Side-chain swaps in an antibody Fv against a Succinimonas DUF493 protein

The target, a DUF493 domain-containing protein from Succinimonas or one domain of it: MIAAAFGEVLNFPCSVKFRFIGENSGELHDNVRKFFTEDLRIVPAEIAPGRISKNGRYLTLNVTVEVSSEDMMNTVYREGARVPLVVHVL

The starting heavy and light variable domains: VH: QVQLQQSGAELVRPGTSVKVSCKASGYDFRSIAIQWIKQRPGQGLEWIGVINPEYGVTDYNANFKGKATLTADKSSSIVYMQLSSLTSDDSAVYFCARSGEKKRYGFHYWGQGTTLTVSS VL: DVVMTQTPLSLPVSLGDQASISCSSSQSVVDFDGDTQVHWYLQKPGQSPKLLIYKVSNRASGVPDRFSGSGSGTYFTLKISRVEAEDLGVYFCSQDTRDSITFGGGTKLEIK

Here is the predicted structure of the unmutated complex.
Amino acid sequence: MIAAAFGEVLNFPCSVKFRFIGENSGELHDNVRKFFTEDLRIVPAEIAPGRISKNGRYLTLNVTVEVSSEDMMNTVYREGARVPLVVHVL
Amino acid sequence: QVQLQQSGAELVRPGTSVKVSCKASGYDFRSIAIQWIKQRPGQGLEWIGVINPEYGVTDYNANFKGKATLTADKSSSIVYMQLSSLTSDDSAVYFCARSGEKKRYGFHYWGQGTTLTVSS
Amino acid sequence: DVVMTQTPLSLPVSLGDQASISCSSSQSVVDFDGDTQVHWYLQKPGQSPKLLIYKVSNRASGVPDRFSGSGSGTYFTLKISRVEAEDLGVYFCSQDTRDSITFGGGTKLEIK
């Protein structure tokens, strides 16, 4: 639980699972996939469904991807939250 | 036209299980979650649970965990609700419902309801 | 859970009257998107509920403009400017955020 700078606790490259929480529509998966493939130029190993919110509006996508650097990690958290339909990246 | 067509009325004995269906048509079944709501005679509305039909992911009102199980059949565009260990408290009308598109929230579409009578 | 409290429980009216129904929430009903998620339904005898107003003040498709919704914070109101016979039935408010979906206890709109 203790947060530290990612470069201090991780040896890059490494496999990371990001949780993308976004609006539950048919486009969410493709928007998240395109963020990695087009903007970051990497293919995720997996994009898997997680939880659905009680009102049915928000879906978690668990994205497993190899992260090459602390800069990439920070870019995912910062720019991933700006992906259409995405609300949070954890 | 969006339609949610539910299965017919059920008369069942206590201690048994029943499976109610909700057939969706007129839209992309994968794109919008289906909700289930209970209404006992002369009483208000109680939310049961939700299913994402694309992935089969569910969540439930704590009062219905262990009572209700939601599943989906994508090939037929049907959501099912199974109610187990039935008692007289389960006698009610059960509705499936879904939201509108493009952030038109609230339940814009409702099934016609399925009356369940649990009688000893 | 968020408790939705409706008043009055029963509202007797004459046709043509203005009607007003209130709903309060026990806590905030703003979801992730910043929108207030309060909705109003009418249920006529033997029918499914029908959505009238969503997100406080937006009329659902086909709902006459004599229905209006308003409110902010934890207090919300449905108004009918001139009650018609087709408006009789039970009105429910609801909230549906990511963490809970709950309904008010209902208000029966009926003829005096």
């Amino acid at each position: 639980m203790i947060a530290a700078a990612f470069g201090e606790v991780l040896n890059f490259p490494c496999s990371v699972k990001f949780r993308f929480i976004g609006e539950n529509s048919g486009e969410l998966h493709d928007n998240v996939r395109k963020f990695f493939t087009e903007d970051l130029r990497i293919v995720p190993a997996e994009i898997a469904p997680g939880r659905i919110s009680k009102n049915g509006r928000y879906l978690t996508l668990n994205v497993t991807v190899e992260v090459s650097s602390e800069d990439m990690m920070n870019t995912v958290y910062r720019e991933g939250a700006r992906v259409p339909l995405v609300v949070h990246v954890l | 036209q969006v339609q949610l067509q539910q299965s017919g009325a059920e008369l069942v004995r206590p201690g048994t299980s029943v499976k109610v269906s909700c057939k969706a048509s007129g839209y992309d079944f994968r794109s919008i979650a289906i909700q289930w709501i209970k209404q006992r005679p002369g009483q208000g509305l109680e939310w049961i649970g939700v299913i994402n039909p694309e992935y089969g992911v569910t969540d439930y009102n704590a009062n219905f965990k262990g009572k209700a199980t939601l599943t989906a059949d994508k090939s037929s565009s049907i959501v099912y609700m199974q109610l187990s260990s039935l008692t007289s408290d389960d006698s009610a009308v059960y509705f499936c419902a879904r939201s509108g598109e493009k952030k038109r929230y609230g339940f814009h579409y409702w099934g016609q309801g399925t009356t369940l009578t649990v009688s000893s | 859970d968020v408790v939705m409290t409706q008043t009055p429980l029963s509202l007797p009216v004459s046709l043509g009257d203005q009607a007003s129904i209130s709903c309060s929430s026990s806590q905030s009903v703003v979801d992730f998107d910043g929108d207030t998620q309060v909705h109003w339904y009418l249920q006529k005898p033997g029918q499914s509920p029908k959505l009238l107003i969503y997100k406080v003040s937006n009329r659902a498709s086909g709902v006459p403009d004599r229905f209006s919704g308003s409110g902010s914070g934890t207090y919300f109101t449905l108004k009918i400017s001139r009650v018609e016979a087709e408006d009789l039935g039970v009105y429910f408010c609801s909230q549906d955020t990511r963490d809970s979906i709950t309904f008010g206890g209902g208000t029966k709109l009926e003829i005096k």

The site centres on the target's Ile52–Arg57 loop, its flanking strands and nearby Asn24. Numbering is sequential along each chain, and antibody residues are marked heavy or light. All structures and effects on binding come from computer modelling, and none is measured. Each round is compared with the parent sequence, the best design so far.

Does light R98E cost us anything in binding to the target?

Prediction: No cost; binding holds, and the parent sequence stays. In CDR-L3, Glu keeps Arg's backbone hydrogen bond with target Lys54 and its packing on Tyr58, and adds contact with Ser53. Charge seems to matter little here.

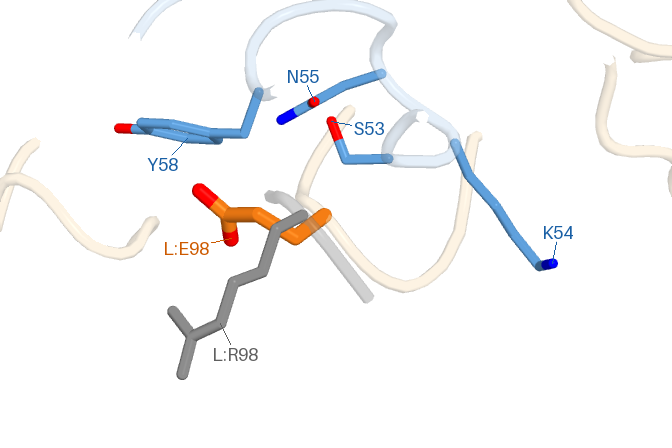
Light R98E near target Ser53, Lys54, Asn55 and Tyr58, with the old side chain gray, the new one orange and the target blue. Throughout, dashed lines are the polar contacts of just the one model drawn; the discussion ignores those that don't recur across predictions.

Is it true that light D99W with light I101L would leave binding unaffected?

Prediction: No, binding would drop sharply, with no reliable pose. In CDR-L3, light Asp99 only grazes target Lys54, while light Ile101 packs on Lys54 and Asn55. Bulky Trp or differently branched Leu may crowd that loop.

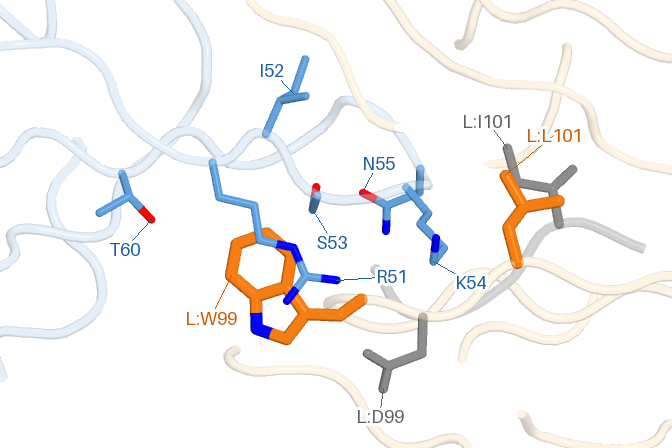
Light D99W and I101L near target Lys54 and Asn55.

Is complex formation favoured or disfavoured by light I101V?

Prediction: Favoured, and this becomes the parent sequence. Val packs on target Lys54 and Asn55 just as Ile does, so the contacts do not explain the gain. Being one carbon smaller may ease the fit.

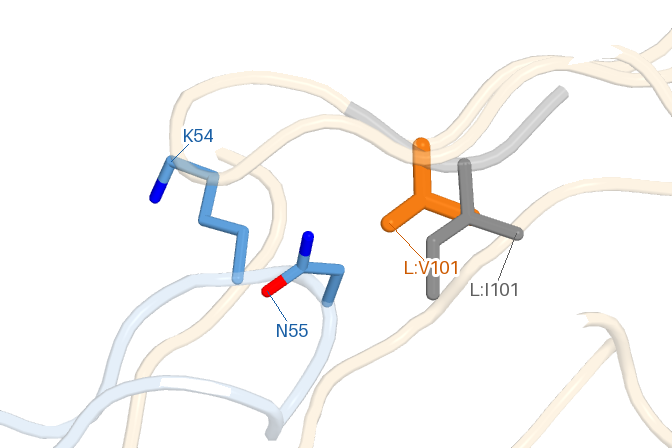
Light I101V beside target Lys54 and Asn55.

What do heavy Q35D and heavy D59E do to the strength of the complex?

Prediction: They weaken it greatly, leaving the placement uncertain. Heavy Gln35 (CDR-H1) hydrogen-bonds to the backbone of target Asn55, and heavy Asp59 (CDR-H2) forms a salt bridge with Lys54. Shorter, charged Asp may miss the first bond, or longer Glu may misalign the second.

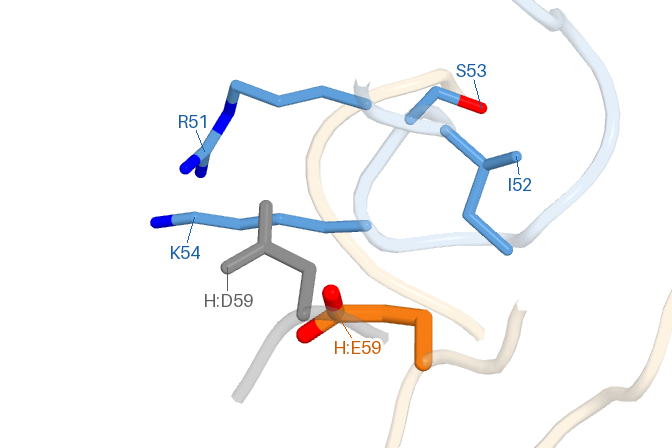
Heavy D59E near target Arg51 to Lys54.

Are light D31E and light T97G bad news for binding?

Prediction: Yes, binding suffers badly, and no dependable pose emerges. Light Asp31 (CDR-L1) hydrogen-bonds to target Asn55 and Tyr58 and pairs with Arg57; light Thr97 only brushes the target. Glu may overreach those partners, or Gly may loosen CDR-L3.

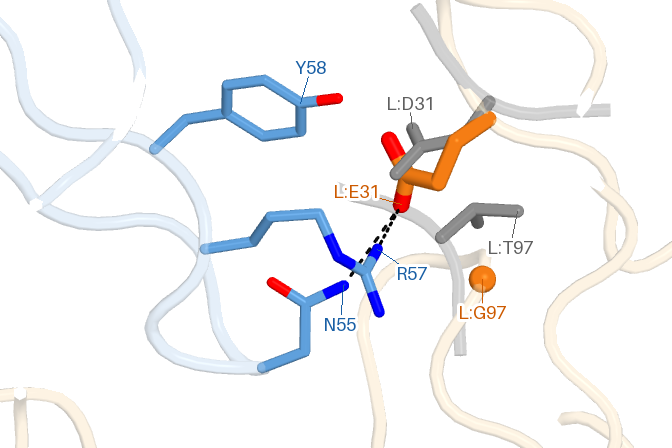
Light D31E and T97G near target Asn55, Arg57 and Tyr58.

Does heavy H108K cost us any binding?

Prediction: No cost; binding holds, and the parent sequence is retained. Neither His nor Lys at this CDR-H3 position makes lasting contact with the target, which probably explains the indifference.

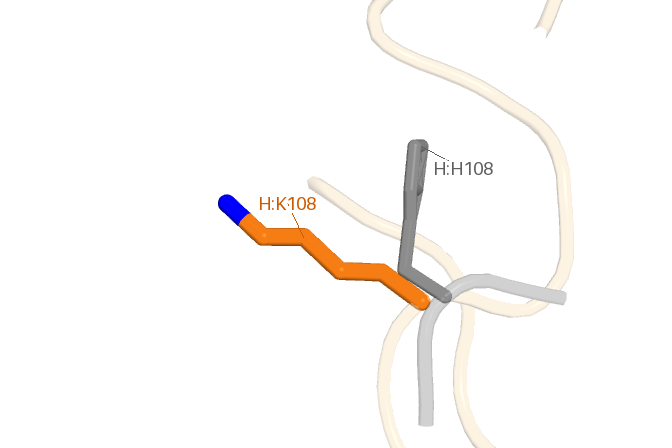
Heavy H108K, with no target residue close enough to show.

Is it true that heavy Y55T would leave binding unaffected?

Prediction: No, binding would drop. The CDR-H2 Tyr rests on target Pro49 and Leu59, whereas Thr reaches only Pro49. Light Asp31 also loses its hold on target Tyr58. A broad ring appears better suited to covering this nonpolar patch.

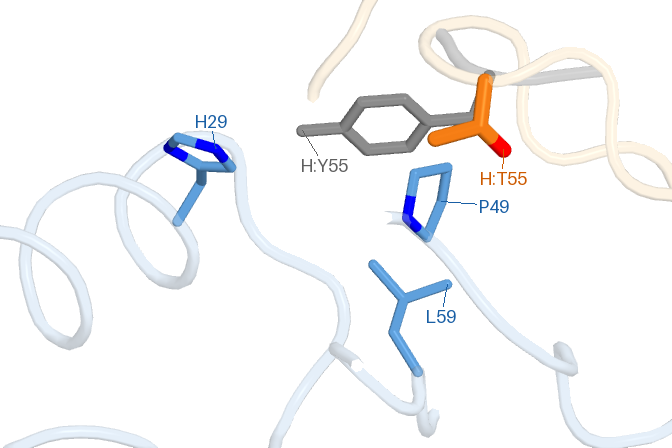
Heavy Y55T near target His29, Pro49 and Leu59.

Is complex formation favoured or disfavoured by heavy S31R with light D31R?

Prediction: Strongly disfavoured, with no credible pose. Heavy Ser31 (CDR-H1) skims target Asn24 and Ser25, while light Asp31 forms a salt bridge with Arg57. Replacing that acid with Arg plausibly brings repulsion, though the heavy swap may contribute.

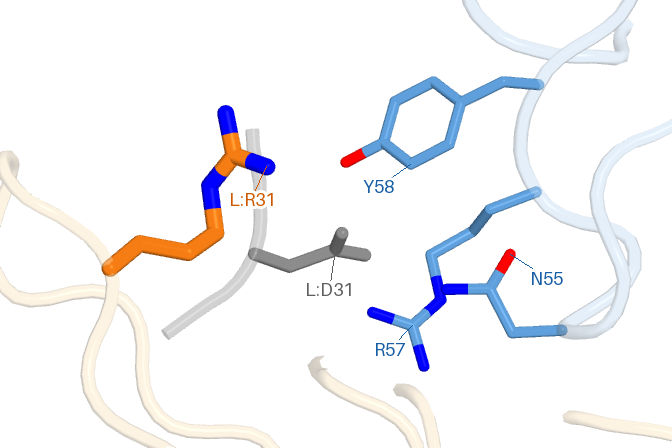
Light D31R, overlaid on the earlier pose, near target Asn55, Arg57 and Tyr58.

What do light F32S and light D96E do to the strength of the complex?

Prediction: They weaken it severely, and the pose is unresolved. Light Phe32 (CDR-L1) packs on target Tyr58, Val87 and His88, while light Asp96 (CDR-L3) bonds with Asn55 and Arg57. Ser gives up the ring, and Glu moves the charge outward; either could hurt.

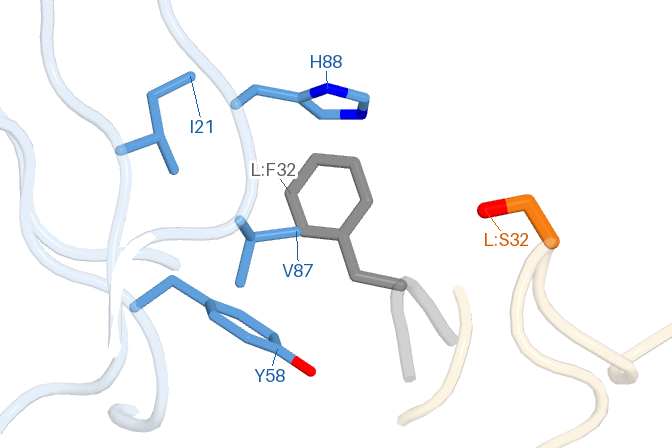
Light F32S, overlaid on the earlier pose, near target Ile21, Tyr58, Val87 and His88.

Is heavy S31T bad news for binding?

Prediction: No, it is neutral news, and the parent sequence stands. Like Ser, Thr skims target Asn24 and Ser25, now also brushing Gly26, while heavy Asn52 stops packing on target Ile52. This edge seems to have room for a methyl group.

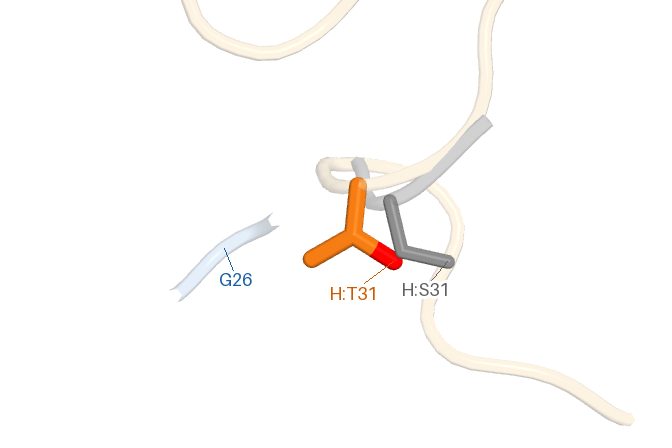
Heavy S31T beside target Gly26.

Does light F32N cost us any binding?

Prediction: Yes, much binding is lost, along with any trustworthy pose. Here the loss of Phe is tested alone. Small, polar Asn presumably cannot replace its packing against target Tyr58, Val87 and His88.

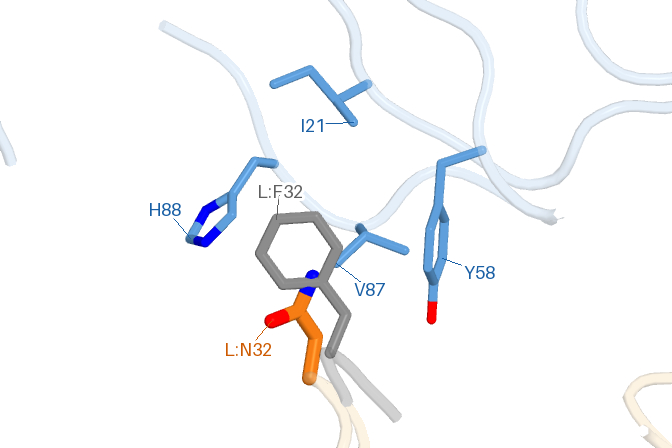
Light F32N near target Ile21, Tyr58, Val87 and His88.

Is it true that heavy N52L with heavy Y105H would leave binding unaffected?

Prediction: No, binding would rise, and both enter the parent sequence. In CDR-H2, Leu gives up Asn's hydrogen bond to target Asn24 but packs on Asn24, Ile52 and Leu59, a largely nonpolar surface. In CDR-H3, His keeps Tyr's packing on target Arg57 and adds a hydrogen bond to it. Hydrogen bonds elsewhere also rearrange, and neither swap can be credited alone.

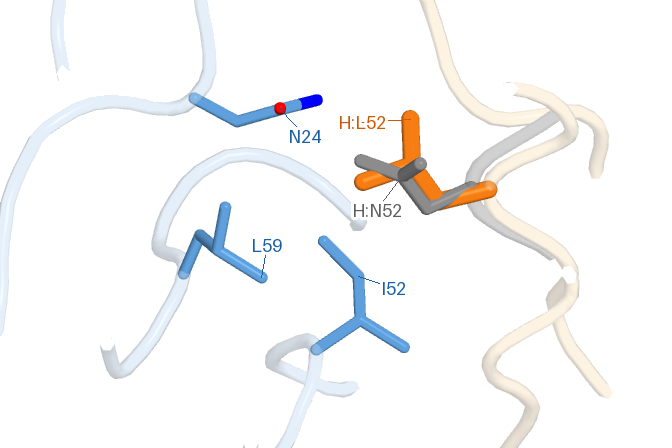
Heavy N52L against target Asn24, Ile52 and Leu59.

Is complex formation favoured or disfavoured by heavy S31P with light F32Q?

Prediction: Heavily disfavoured, with no settled pose. The heavy Ser31 backbone now hydrogen-bonds to target Asn24, an arrangement rigid Pro could disturb. Gln removes the ring from target Tyr58, Val87 and His88, which may be enough, judging by light F32N.

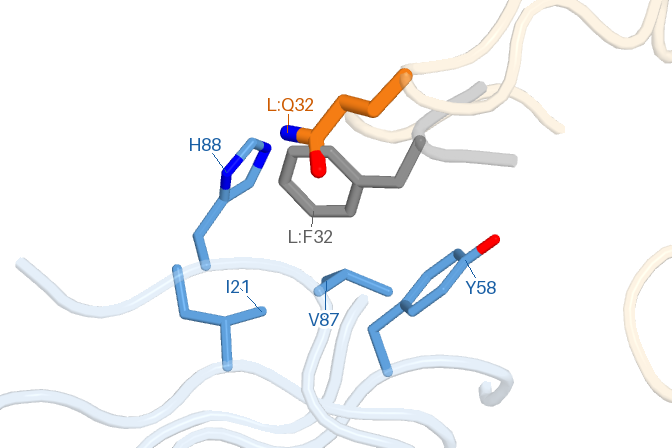
Light F32Q, overlaid on the earlier pose, near target Ile21, Tyr58, Val87 and His88.

What does heavy G100Q do to the strength of the complex?

Prediction: It weakens it. This CDR-H3 Gly grazes target Arg57, while Gln makes no stable contact, and neighbouring heavy Ser99 loses its hydrogen bond to the target Asn55 backbone. The loop may need glycine's flexibility or small size.

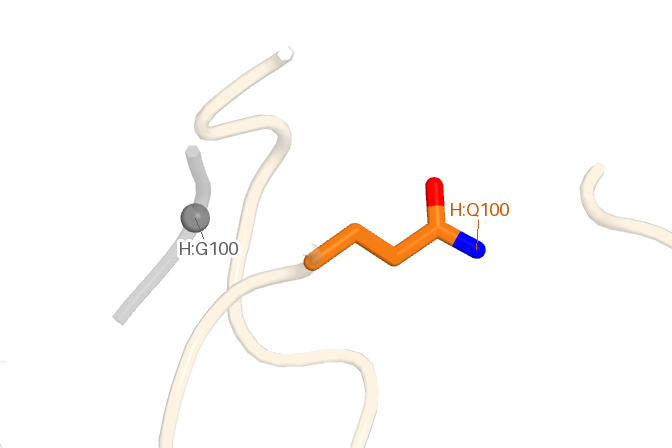
Heavy G100Q, the old binder overlaid on the new pose, with no target residue nearby.

Are heavy L52F and light D96S bad news for binding?

Prediction: Yes, binding suffers greatly, and the pose becomes doubtful. Heavy Leu52 fits against target Asn24, Ile52 and Leu59, where Phe may be too large. Light Asp96 packs on target Asn55 and bonds to it through the backbone, which Ser might position differently. Their shares cannot be separated.

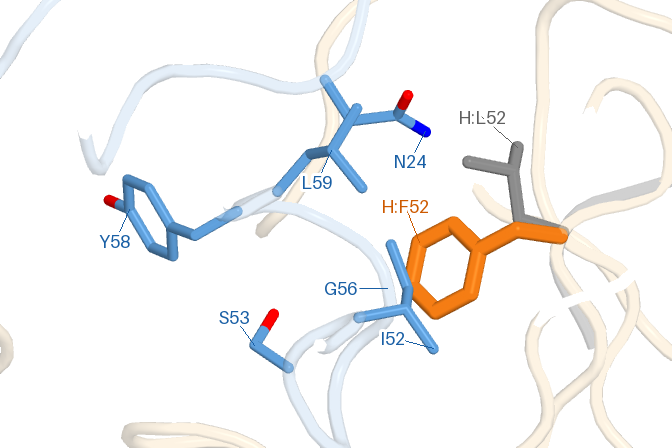
Heavy L52F, overlaid on the earlier pose, near target Asn24, Ile52 and Leu59.

Does light R98Y cost us any binding?

Prediction: Yes, a great deal is lost, and the pose shifts. Tyr still packs on target Tyr58 but loses the backbone hydrogen bond with Lys54. Since Arg and Glu both keep that bond, the rigid ring is a likelier cause than the missing charge.

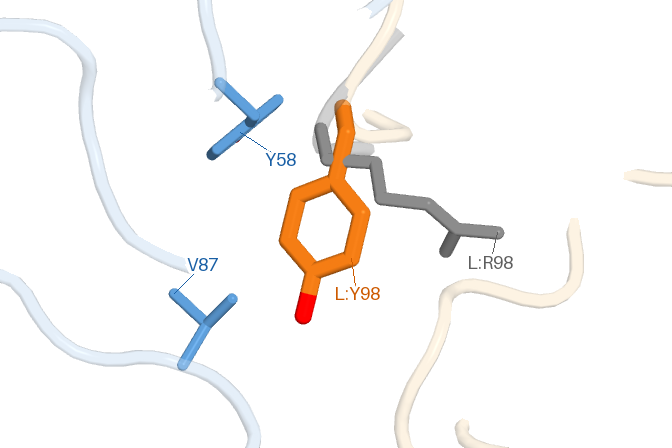
Light R98Y, the old binder overlaid on the new pose, near target Tyr58 and Val87.

Is it true that heavy S31T with heavy K102R would leave binding unaffected?

Prediction: No, binding would rise, and both join the parent sequence. Thr keeps the backbone hydrogen bond to target Asn24. In CDR-H3, Lys only grazes target Arg57, whereas Arg packs on Glu23 and Leu85, though heavy Ser99 loses its bond to target Asn55. Heavy S31T alone is neutral on an earlier parent, which points to Arg without proving it.

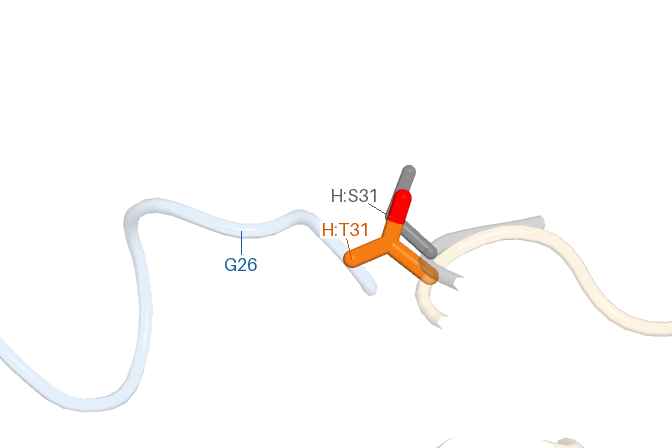
Heavy S31T beside target Gly26.

Is complex formation favoured or disfavoured by heavy G100M?

Prediction: Strongly disfavoured. Gly lightly touches target Asn55 and Arg57, but Met finds no steady partner. Light Asp31 gains a salt bridge with target Arg57, while heavy Gln35 loses its bond to the target Lys54 backbone. With polar Gln and nonpolar Met both unfavourable, a side chain here probably distorts the loop.

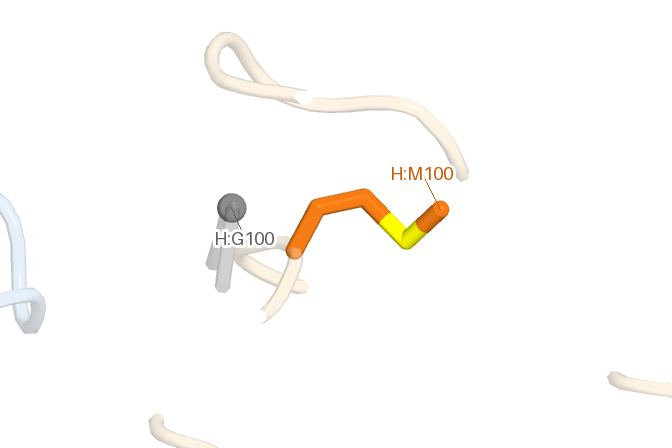
Heavy G100M, with no target residue close enough to show.

The best design carries light I101V and heavy S31T, N52L, K102R and Y105H. It has a confidently modelled interface and is predicted to bind far better than the start.

Its sequence: VH: QVQLQQSGAELVRPGTSVKVSCKASGYDFRTIAIQWIKQRPGQGLEWIGVILPEYGVTDYNANFKGKATLTADKSSSIVYMQLSSLTSDDSAVYFCARSGERKRHGFHYWGQGTTLTVSS VL: DVVMTQTPLSLPVSLGDQASISCSSSQSVVDFDGDTQVHWYLQKPGQSPKLLIYKVSNRASGVPDRFSGSGSGTYFTLKISRVEAEDLGVYFCSQDTRDSVTFGGGTKLEIK

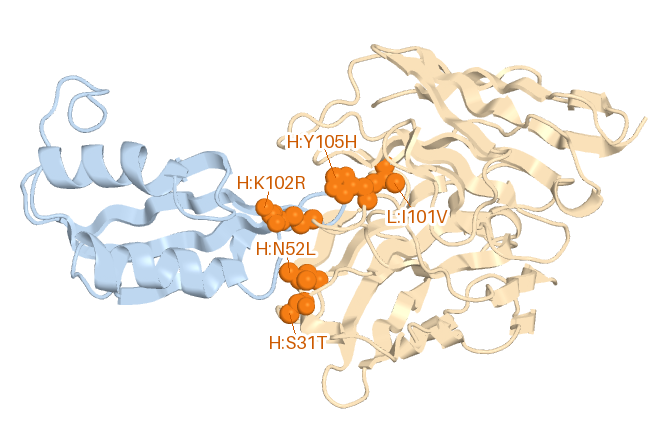
The final complex, target pale blue and binder pale orange, with changed side chains as orange spheres.

The predictions favour a close polar grip on the target's central loop. Heavy Asp59 pairs with target Lys54, heavy Gln35 bonds to the loop's backbone, and compact light Val101 packs against it. Target Asn55 takes hydrogen bonds from light Asp31 and the CDR-L3 backbone, while target Arg57 meets light Asp33 and heavy His105.

Around that loop, they favour shaped packing: light Phe32 on target Tyr58, Val87 and His88, heavy Tyr55 on Pro49 and Leu59, heavy Leu52 on Ile52 and Leu59, and probably heavy Arg102 on Glu23 and Leu85. They disfavour polar replacements for light Phe32, shrinking heavy Tyr55, a ring at light 98, and long side chains in place of heavy Gly100. Altering light Asp31, light Asp96, heavy Gln35 or heavy Asp59 also looks risky, although those swaps are tested only in pairs.